The target is small ribosomal subunit protein bS20 from Desulfurobacteriaceae: MPNTKSAKKRLRQNIKRRERNRYYVRRMKTEAKKVLQAVEEKNLELAKEQLRTAMKWIERAAARGAIHKNEAARRQSRISKAVAQLEKELAGENQ

The starting binder is an antibody Fv, with its heavy and light chains each numbered sequentially: VH: QVQLQQSGPEDVKPGASVKISCKASGYDFTKTYGFMNWVKQSPGKGLEWLAHINNSGYTAYNPSLKSRATLTVDKSSSTVYLELRSLTSEDSSVYYCARNSEETRALAMEYWGQGTTVTVSS VL: DIVMTQTPSSLPVSLGDQASISCRSSQSLRSLFFRYRLEWYLQKPGQSPKLLIYKASNRFSGVPDRFSGSGSGTDFTLKISRVEAEDLGIYYCFQSLKSPYTFGAGTKLELK

In silico complex, binder last:
Amino acid sequence: MPNTKSAKKRLRQNIKRRERNRYYVRRMKTEAKKVLQAVEEKNLELAKEQLRTAMKWIERAAARGAIHKNEAARRQSRISKAVAQLEKELAGENQ
Amino acid sequence: QVQLQQSGPEDVKPGASVKISCKASGYDFTKTYGFMNWVKQSPGKGLEWLAHINNSGYTAYNPSLKSRATLTVDKSSSTVYLELRSLTSEDSSVYYCARNSEETRALAMEYWGQGTTVTVSS
Amino acid sequence: DIVMTQTPSSLPVSLGDQASISCRSSQSLRSLFFRYRLEWYLQKPGQSPKLLIYKASNRFSGVPDRFSGSGSGTDFTLKISRVEAEDLGIYYCFQSLKSPYTFGAGTKLELK
Repeated sequence: MPNTKSAKKRLRQNIKRRERNRYYVRRMKTEAKKVLQAVEEKNLELAKEQLRTAMKWIERAAARGAIHKNEAARRQSRISKAVAQLEKELAGENQ
Repeated sequence: QVQLQQSGPEDVKPGASVKISCKASGYDFTKTYGFMNWVKQSPGKGLEWLAHINNSGYTAYNPSLKSRATLTVDKSSSTVYLELRSLTSEDSSVYYCARNSEETRALAMEYWGQGTTVTVSS
Repeated sequence: DIVMTQTPSSLPVSLGDQASISCRSSQSLRSLFFRYRLEWYLQKPGQSPKLLIYKASNRFSGVPDRFSGSGSGTDFTLKISRVEAEDLGIYYCFQSLKSPYTFGAGTKLELK
């Protein structure tokens, strides 16, 4: 409940910051989803390409303070493991 | 417009090998992700998925093949090959190649070749 | 291996009838992003198989709207609202979730 000029300014800044953070979180989730979709399609080349993009957006979200560093590490680990598991599966099937 | 053209019929003796081909046209084989699949149909029996390969050479094989099969790809001719070794009368079948594409975003086999009949007889 | 059980093995119909074909999988065909990894194929006499339905319920391009797929988990159904002569042949369900990918044994749709 803002009741001074200083309090009103902080409210507007908090709204703007939340909207920016929401953008970075949404974008990182979108790019991470593309990694998992490529893995499910067994498209290793696309999965590796999308992994690089998703890693970048997760790091950007963490750098902006939109997510905590520990959350970024967990999210990066999940998508990395998915791609690594696909690569191992395909290498074992290429006999 | 995508077409899969298979090699012609094969008559072989038990213990021999056969190599059948599937040539793709109507799309850029080097730029399109997906798998070329091989499907077997024995007389009076249904369909059996055998194996698949992508244009990077990654493969998966049905264990029922007992390591008797090899898939290879020739990117320059847009052709996939299925080699079957140590043939028996149980290998007498029609062999189809079939490819998925990006329309379904699935491993669904959207395009099918005309089939290659392999007959193994003494 | 995922076992696919189709019923019935033979389905005699008159033209214009509704037809219903069942496919049951030995384990769930649910994927994270593609609802269900189940396909339906039709093989007409003397022809290669043709894709009808993918992801359990999506009609492939050019497939008439009298064909519909439904189901979830392990139980799936293909329905034909009004059978036409060109619909006769053998229908196969197929799971594309886990290698080795597997077909059902087929259902022959034939005239009474």

Every structure and outcome here comes from computer prediction, and none from a laboratory measurement.

What does heavy G57D + light R37Q do to the starting design, where heavy G57 only grazes the target's N94 and light R37 forms a salt bridge with the target's E40?

The variant ranks about level, so the starting design remains the template, the best design so far on which each variant is built. Heavy D57 finds no lasting partner, while light Q37 hydrogen-bonds to E40. A neutral donor may be able to stand in for the charge here, though new contacts elsewhere could mask a loss.

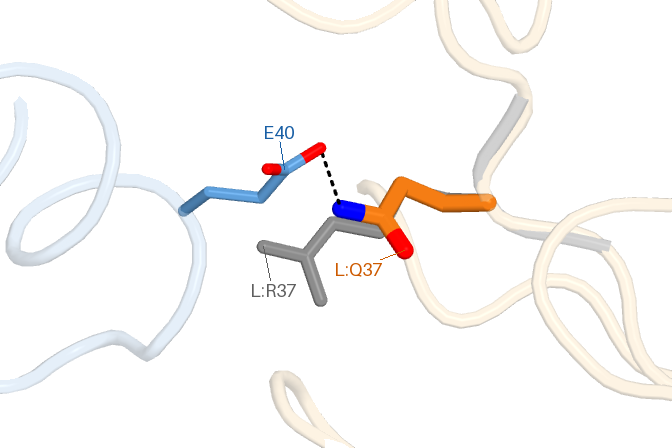
Light R37Q is shown beside the target's E40, with the old side chain in gray, the new one in orange and target residues in blue. Each close-up shows one of several predicted models, with close polar atoms joined by dashes; the text counts only contacts that most of the models share.

Heavy R105 forms a salt bridge with the target's E41, so what comes of heavy R105K?

It ranks higher and becomes the template. Lysine lies against E41 without the salt bridge, and the binder shifts: heavy F35 and the backbone of heavy T59 reach the target's L90, and heavy S56 settles against the target's E45. The slimmer side chain may allow a better overall fit while keeping a positive charge near the glutamate.

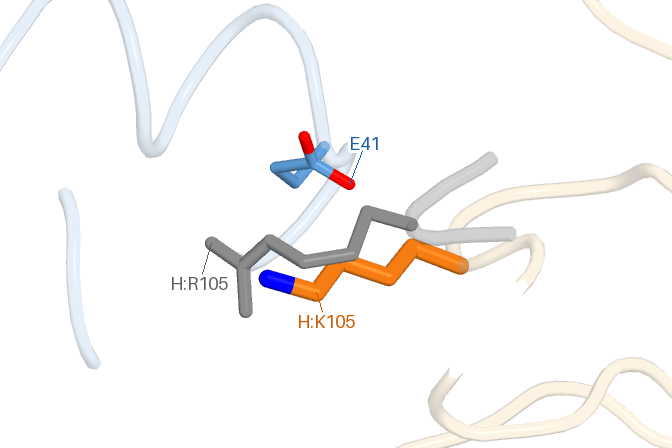
Heavy R105K is shown with the target's E41.

How does heavy F35Y fare, adding a hydroxyl to a ring that rests on the target's K42 and L90?

The variant is predicted to bind worse and is set aside. It has no reliable placement on the target, so its contacts cannot be read. One possibility is that this particular pose, with the ring against L90, accommodates a polar tip poorly.

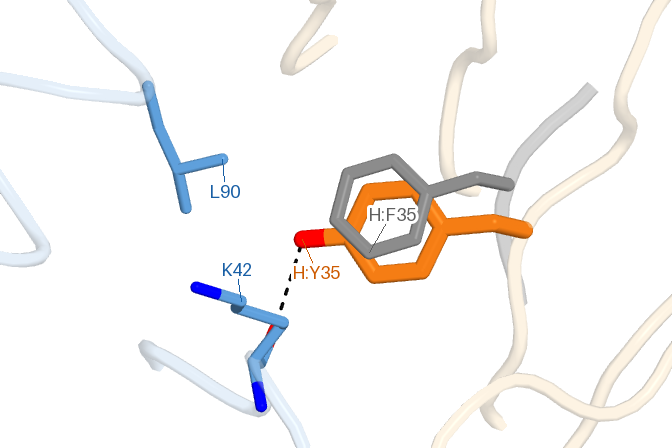
Heavy F35Y is shown with the target's K42 and L90.

What about heavy S56L + heavy Y61G, when S56 hydrogen-bonds to the target's E45 and Y61 has no regular contact?

This pair ranks lower, and the template stays. The binder's position becomes uncertain. Leucine cannot donate the serine's hydrogen bond, and glycine in place of a large ring may loosen the loop, so either swap could be responsible.

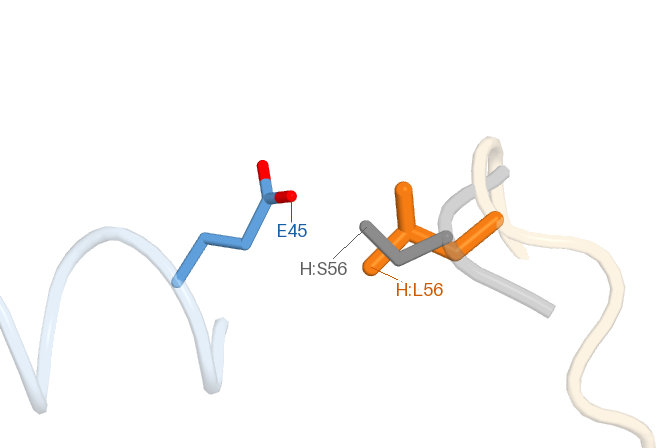
Heavy S56L is shown with the target's E45.

Heavy S56 bonds to the target's E45, and heavy Y58 lies against the target's L44 and L90. What happens with heavy S56A + heavy Y58F, which removes both hydroxyls?

Predicted binding is worse, and neither swap is kept. Heavy F58 still meets both leucines, but heavy A56 hardly reaches E45, and the binder shifts, losing the backbone bond from heavy T59 to L90. The missing serine hydroxyl is a plausible cause, though the tyrosine's may matter too.

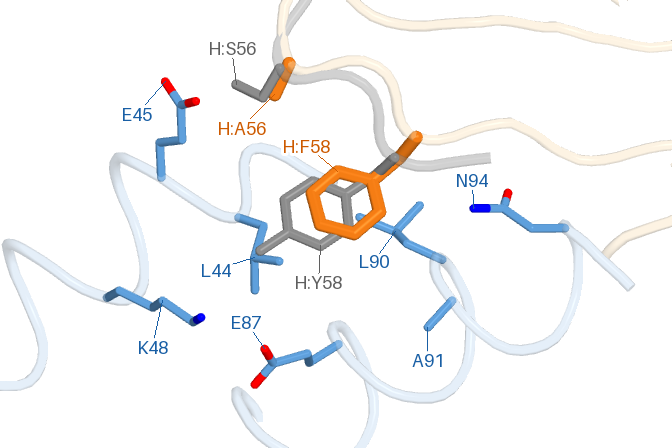
Heavy S56A + heavy Y58F is shown among target residues including L44, E45 and L90.

Where does heavy A60L + heavy K105E lead, given that A60 skims the target's E89, L90 and G92, and K105 rests on the target's E41?

It ranks far lower and is dropped. No dependable pose emerges. A glutamate at heavy 105 would face a like charge in E41, making repulsion a likely contributor, but the leucine's part cannot be separated out.

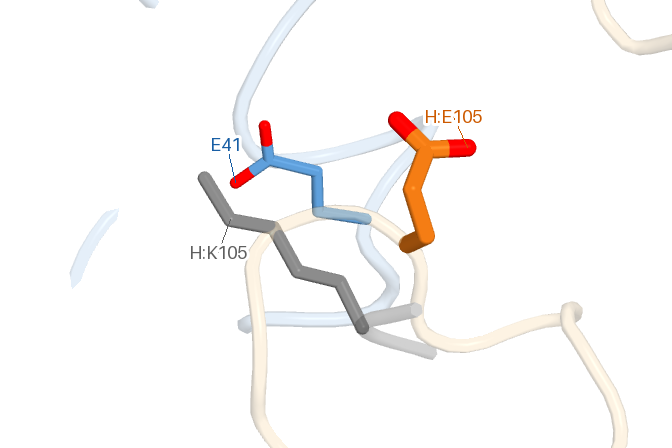
Heavy K105E is shown with the target's E41.

Heavy T59 bonds through its backbone to the target's L90 and G92, and light L97 through its backbone to the target's K42. What is the effect of heavy T59V + light L97R?

The variant is predicted to bind far worse, leaving the template unchanged. Its placement is unclear. Both new residues could in principle keep those backbone bonds, so the old contacts do not explain the drop. Arginine near K42 may be repelled, or either swap may reshape its loop.

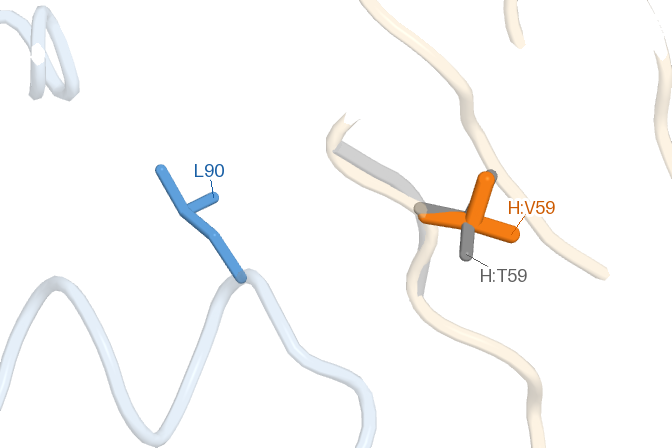
Heavy T59V is shown with the target's L90, the variant overlaid on the template's pose.

And heavy F35D + light L97Y, which replaces the ring lying on the target's K42 and L90 along with the leucine whose backbone bonds to K42?

This ranks far lower and is not carried forward. The prediction cannot seat the binder with any confidence. Aspartate might seem a natural partner for lysine, but it gives up the broad surface that covers the lysine's carbon chain and L90. The bulkier tyrosine at light 97 could also be at fault.

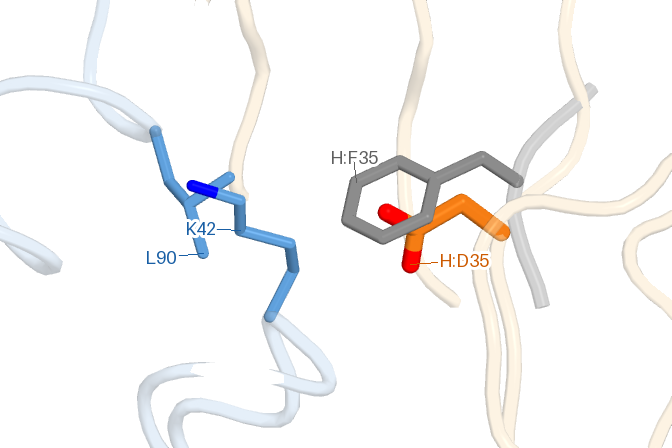
Heavy F35D is shown with the target's K42 and L90.

Light F33 spreads across the target's K33, L36, Q37 and E40. What does light F33P do?

The rank is essentially unchanged, and the template stays. Proline has no sustained contact, and the binder moves: heavy T59 and A60 engage the target's E93, with T59 also bonding to N94, while heavy F35, S56 and Y58 give up some packing. The ring appears dispensable, perhaps because the new pose makes up for its loss.

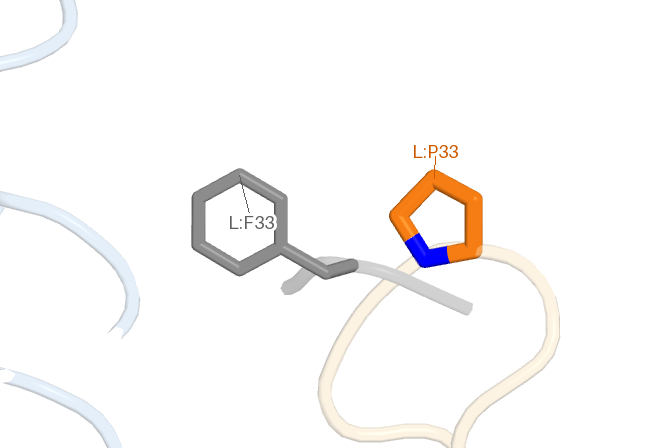
Light F33P is shown with the old binder overlaid on the new pose and no target residue near enough to draw.

How does light S99L turn out, where the serine sits against the target's E89?

It is predicted to bind worse, so the serine is retained. The modelled pose is too uncertain to give contacts. A larger, nonpolar side chain may be a poor match for this acidic stretch of the target.

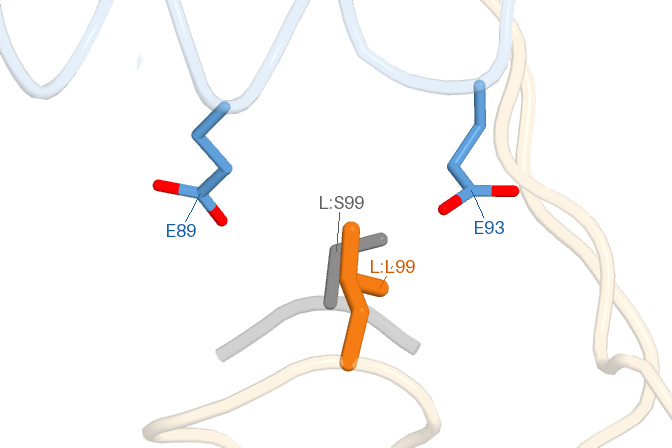
Light S99L is shown with the target's E89 and E93.

Heavy Y33 lies against the target's N43 and hydrogen-bonds to the backbone of its E41 and K42. What follows from heavy Y33D?

The variant ranks lower and is discarded. It settles into no trustworthy pose. Aspartate is much shorter than tyrosine, lacks its flat ring and donor hydroxyl, and brings negative charge toward E41, any of which could weaken the predicted hold on this turn.

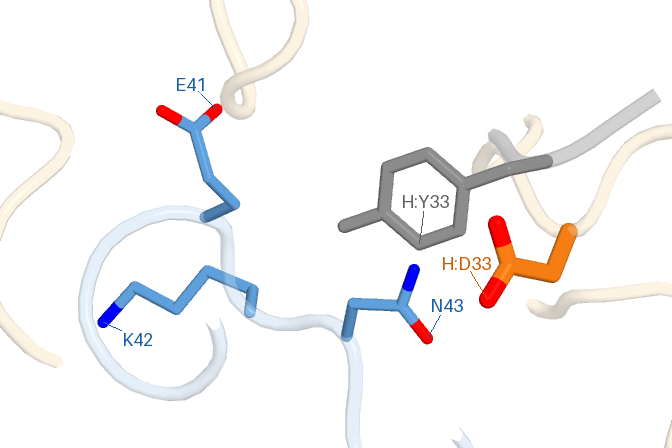
Heavy Y33D is shown with the target's E41, K42 and N43, the variant overlaid on the template's pose.

What happens with light F33L + light R37L, when F33 covers the target's K33, L36, Q37 and E40, and R37 now hydrogen-bonds to the backbone of E40?

The variant ranks far higher, and both swaps enter the template. Light L33 nestles against the target's L36 and Q37, and light L37 against E40. The binder shifts so that heavy T59 and A60 engage the target's E93, and T59 also N94, while heavy F35 and T59 leave L90.

Those same new heavy-chain contacts appeared with light F33P without a gain, so they are unlikely to be the whole story. Compact nonpolar side chains may fit this helix more snugly, but neither leucine is tested alone.

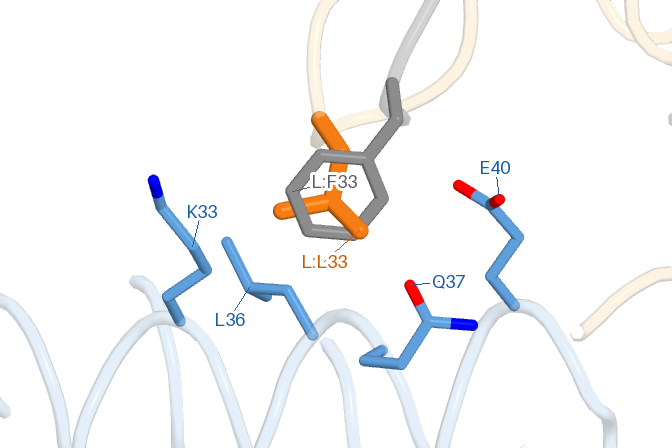
Light F33L is shown with the target's K33, L36, Q37 and E40.

In this template, light R35 leans on the target's E40 and forms a salt bridge with it. What does light R35N change?

It ranks about the same and is not adopted. Asparagine still touches E40 and hydrogen-bonds to it, which suggests that a neutral polar contact serves about as well as a charge pair at this position.

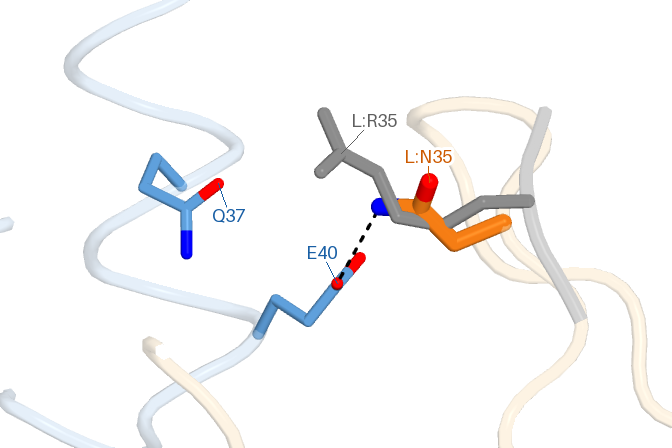
Light R35N is shown with the target's Q37 and E40.

What of heavy A60E + light R35N, replacing both that arginine at the target's E40 and the alanine resting on the target's E93?

Predicted binding is about equal, so the template stands. Light N35 again bonds to E40. Heavy E60 lies on the target's L90 but comes close to the like charge of its E89, and light Y101 gains a hydrogen bond to the target's K42. Since light R35N alone changes little, heavy A60E also seems roughly neutral, perhaps because new contacts offset repulsion.

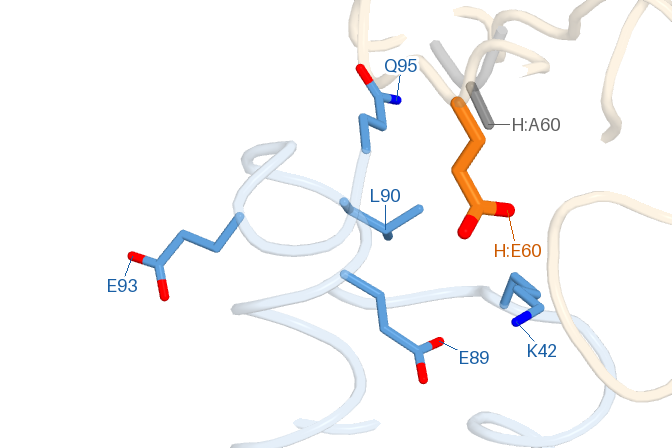
Heavy A60E is shown with the target's K42, E89, L90, E93 and Q95.

Heavy F35 now rests only on the target's K42, and heavy A106 has no lasting contact. How does heavy F35Y + heavy A106S fare?

It ranks higher and becomes the template. Heavy Y35 keeps the contact with K42 and adds a hydrogen bond to its backbone, while heavy S106 just brushes the target's E41. Heavy F35Y alone ranked lower when the ring also lay on L90, so the changed pose may now give the hydroxyl a partner. The serine could contribute as well, and neither swap can take sole credit.

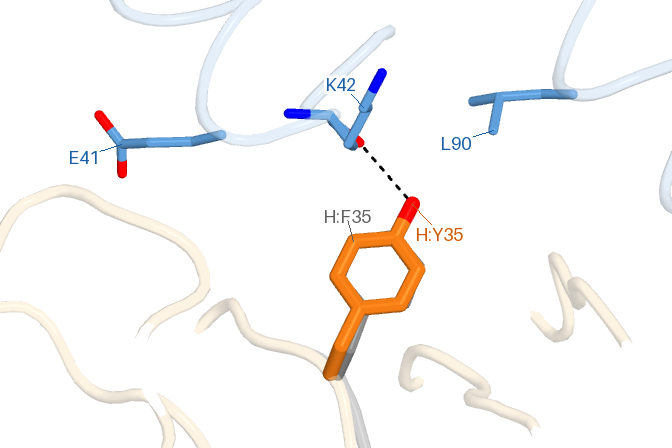
Heavy F35Y is shown with the target's E41, K42 and L90.

The best design overall carries heavy F35Y + R105K + A106S and light F33L + R37L. It ranks far higher than the start, with a moderately confident predicted interface: VH: QVQLQQSGPEDVKPGASVKISCKASGYDFTKTYGYMNWVKQSPGKGLEWLAHINNSGYTAYNPSLKSRATLTVDKSSSTVYLELRSLTSEDSSVYYCARNSEETKSLAMEYWGQGTTVTVSS VL: DIVMTQTPSSLPVSLGDQASISCRSSQSLRSLLFRYLLEWYLQKPGQSPKLLIYKASNRFSGVPDRFSGSGSGTDFTLKISRVEAEDLGIYYCFQSLKSPYTFGAGTKLELK

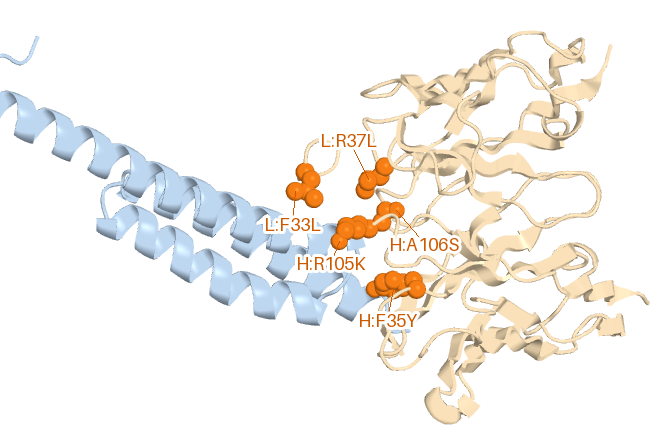
The final complex is shown with the target in pale blue, the binder in pale orange and the side chains that differ from the start as orange spheres.

What, then, does this target want from a binder?

At the target's K42 and N43 turn, the predictions favor aromatic rings at heavy 33 and 35, which cover side chains and, as tyrosines, can bond to the backbone. The hydroxyl at heavy 35 appears to depend on its surroundings. Along the target's helix from K33 to E40, they favor leucines at light 33 and 37 together, with light S31 bonding to E40 and light L32 touching L36. Near the target's C-terminus, heavy Y58 covers L90 and N94, heavy T59 bonds to E93 and N94, and the small heavy A60 rests on E93.

Salt bridges seem optional despite the many glutamates. Lysine is preferred to arginine at heavy 105, where it ends up bonding through its backbone to the target's Q37, and a neutral donor suffices at light 35.

The predictions argue against aspartate at heavy 33 and leucine at light 99. With less certainty, because these swaps come only in pairs, they also disfavor acids at heavy 35 and 105, nonpolar replacements for heavy S56 and T59, and larger side chains at light 97.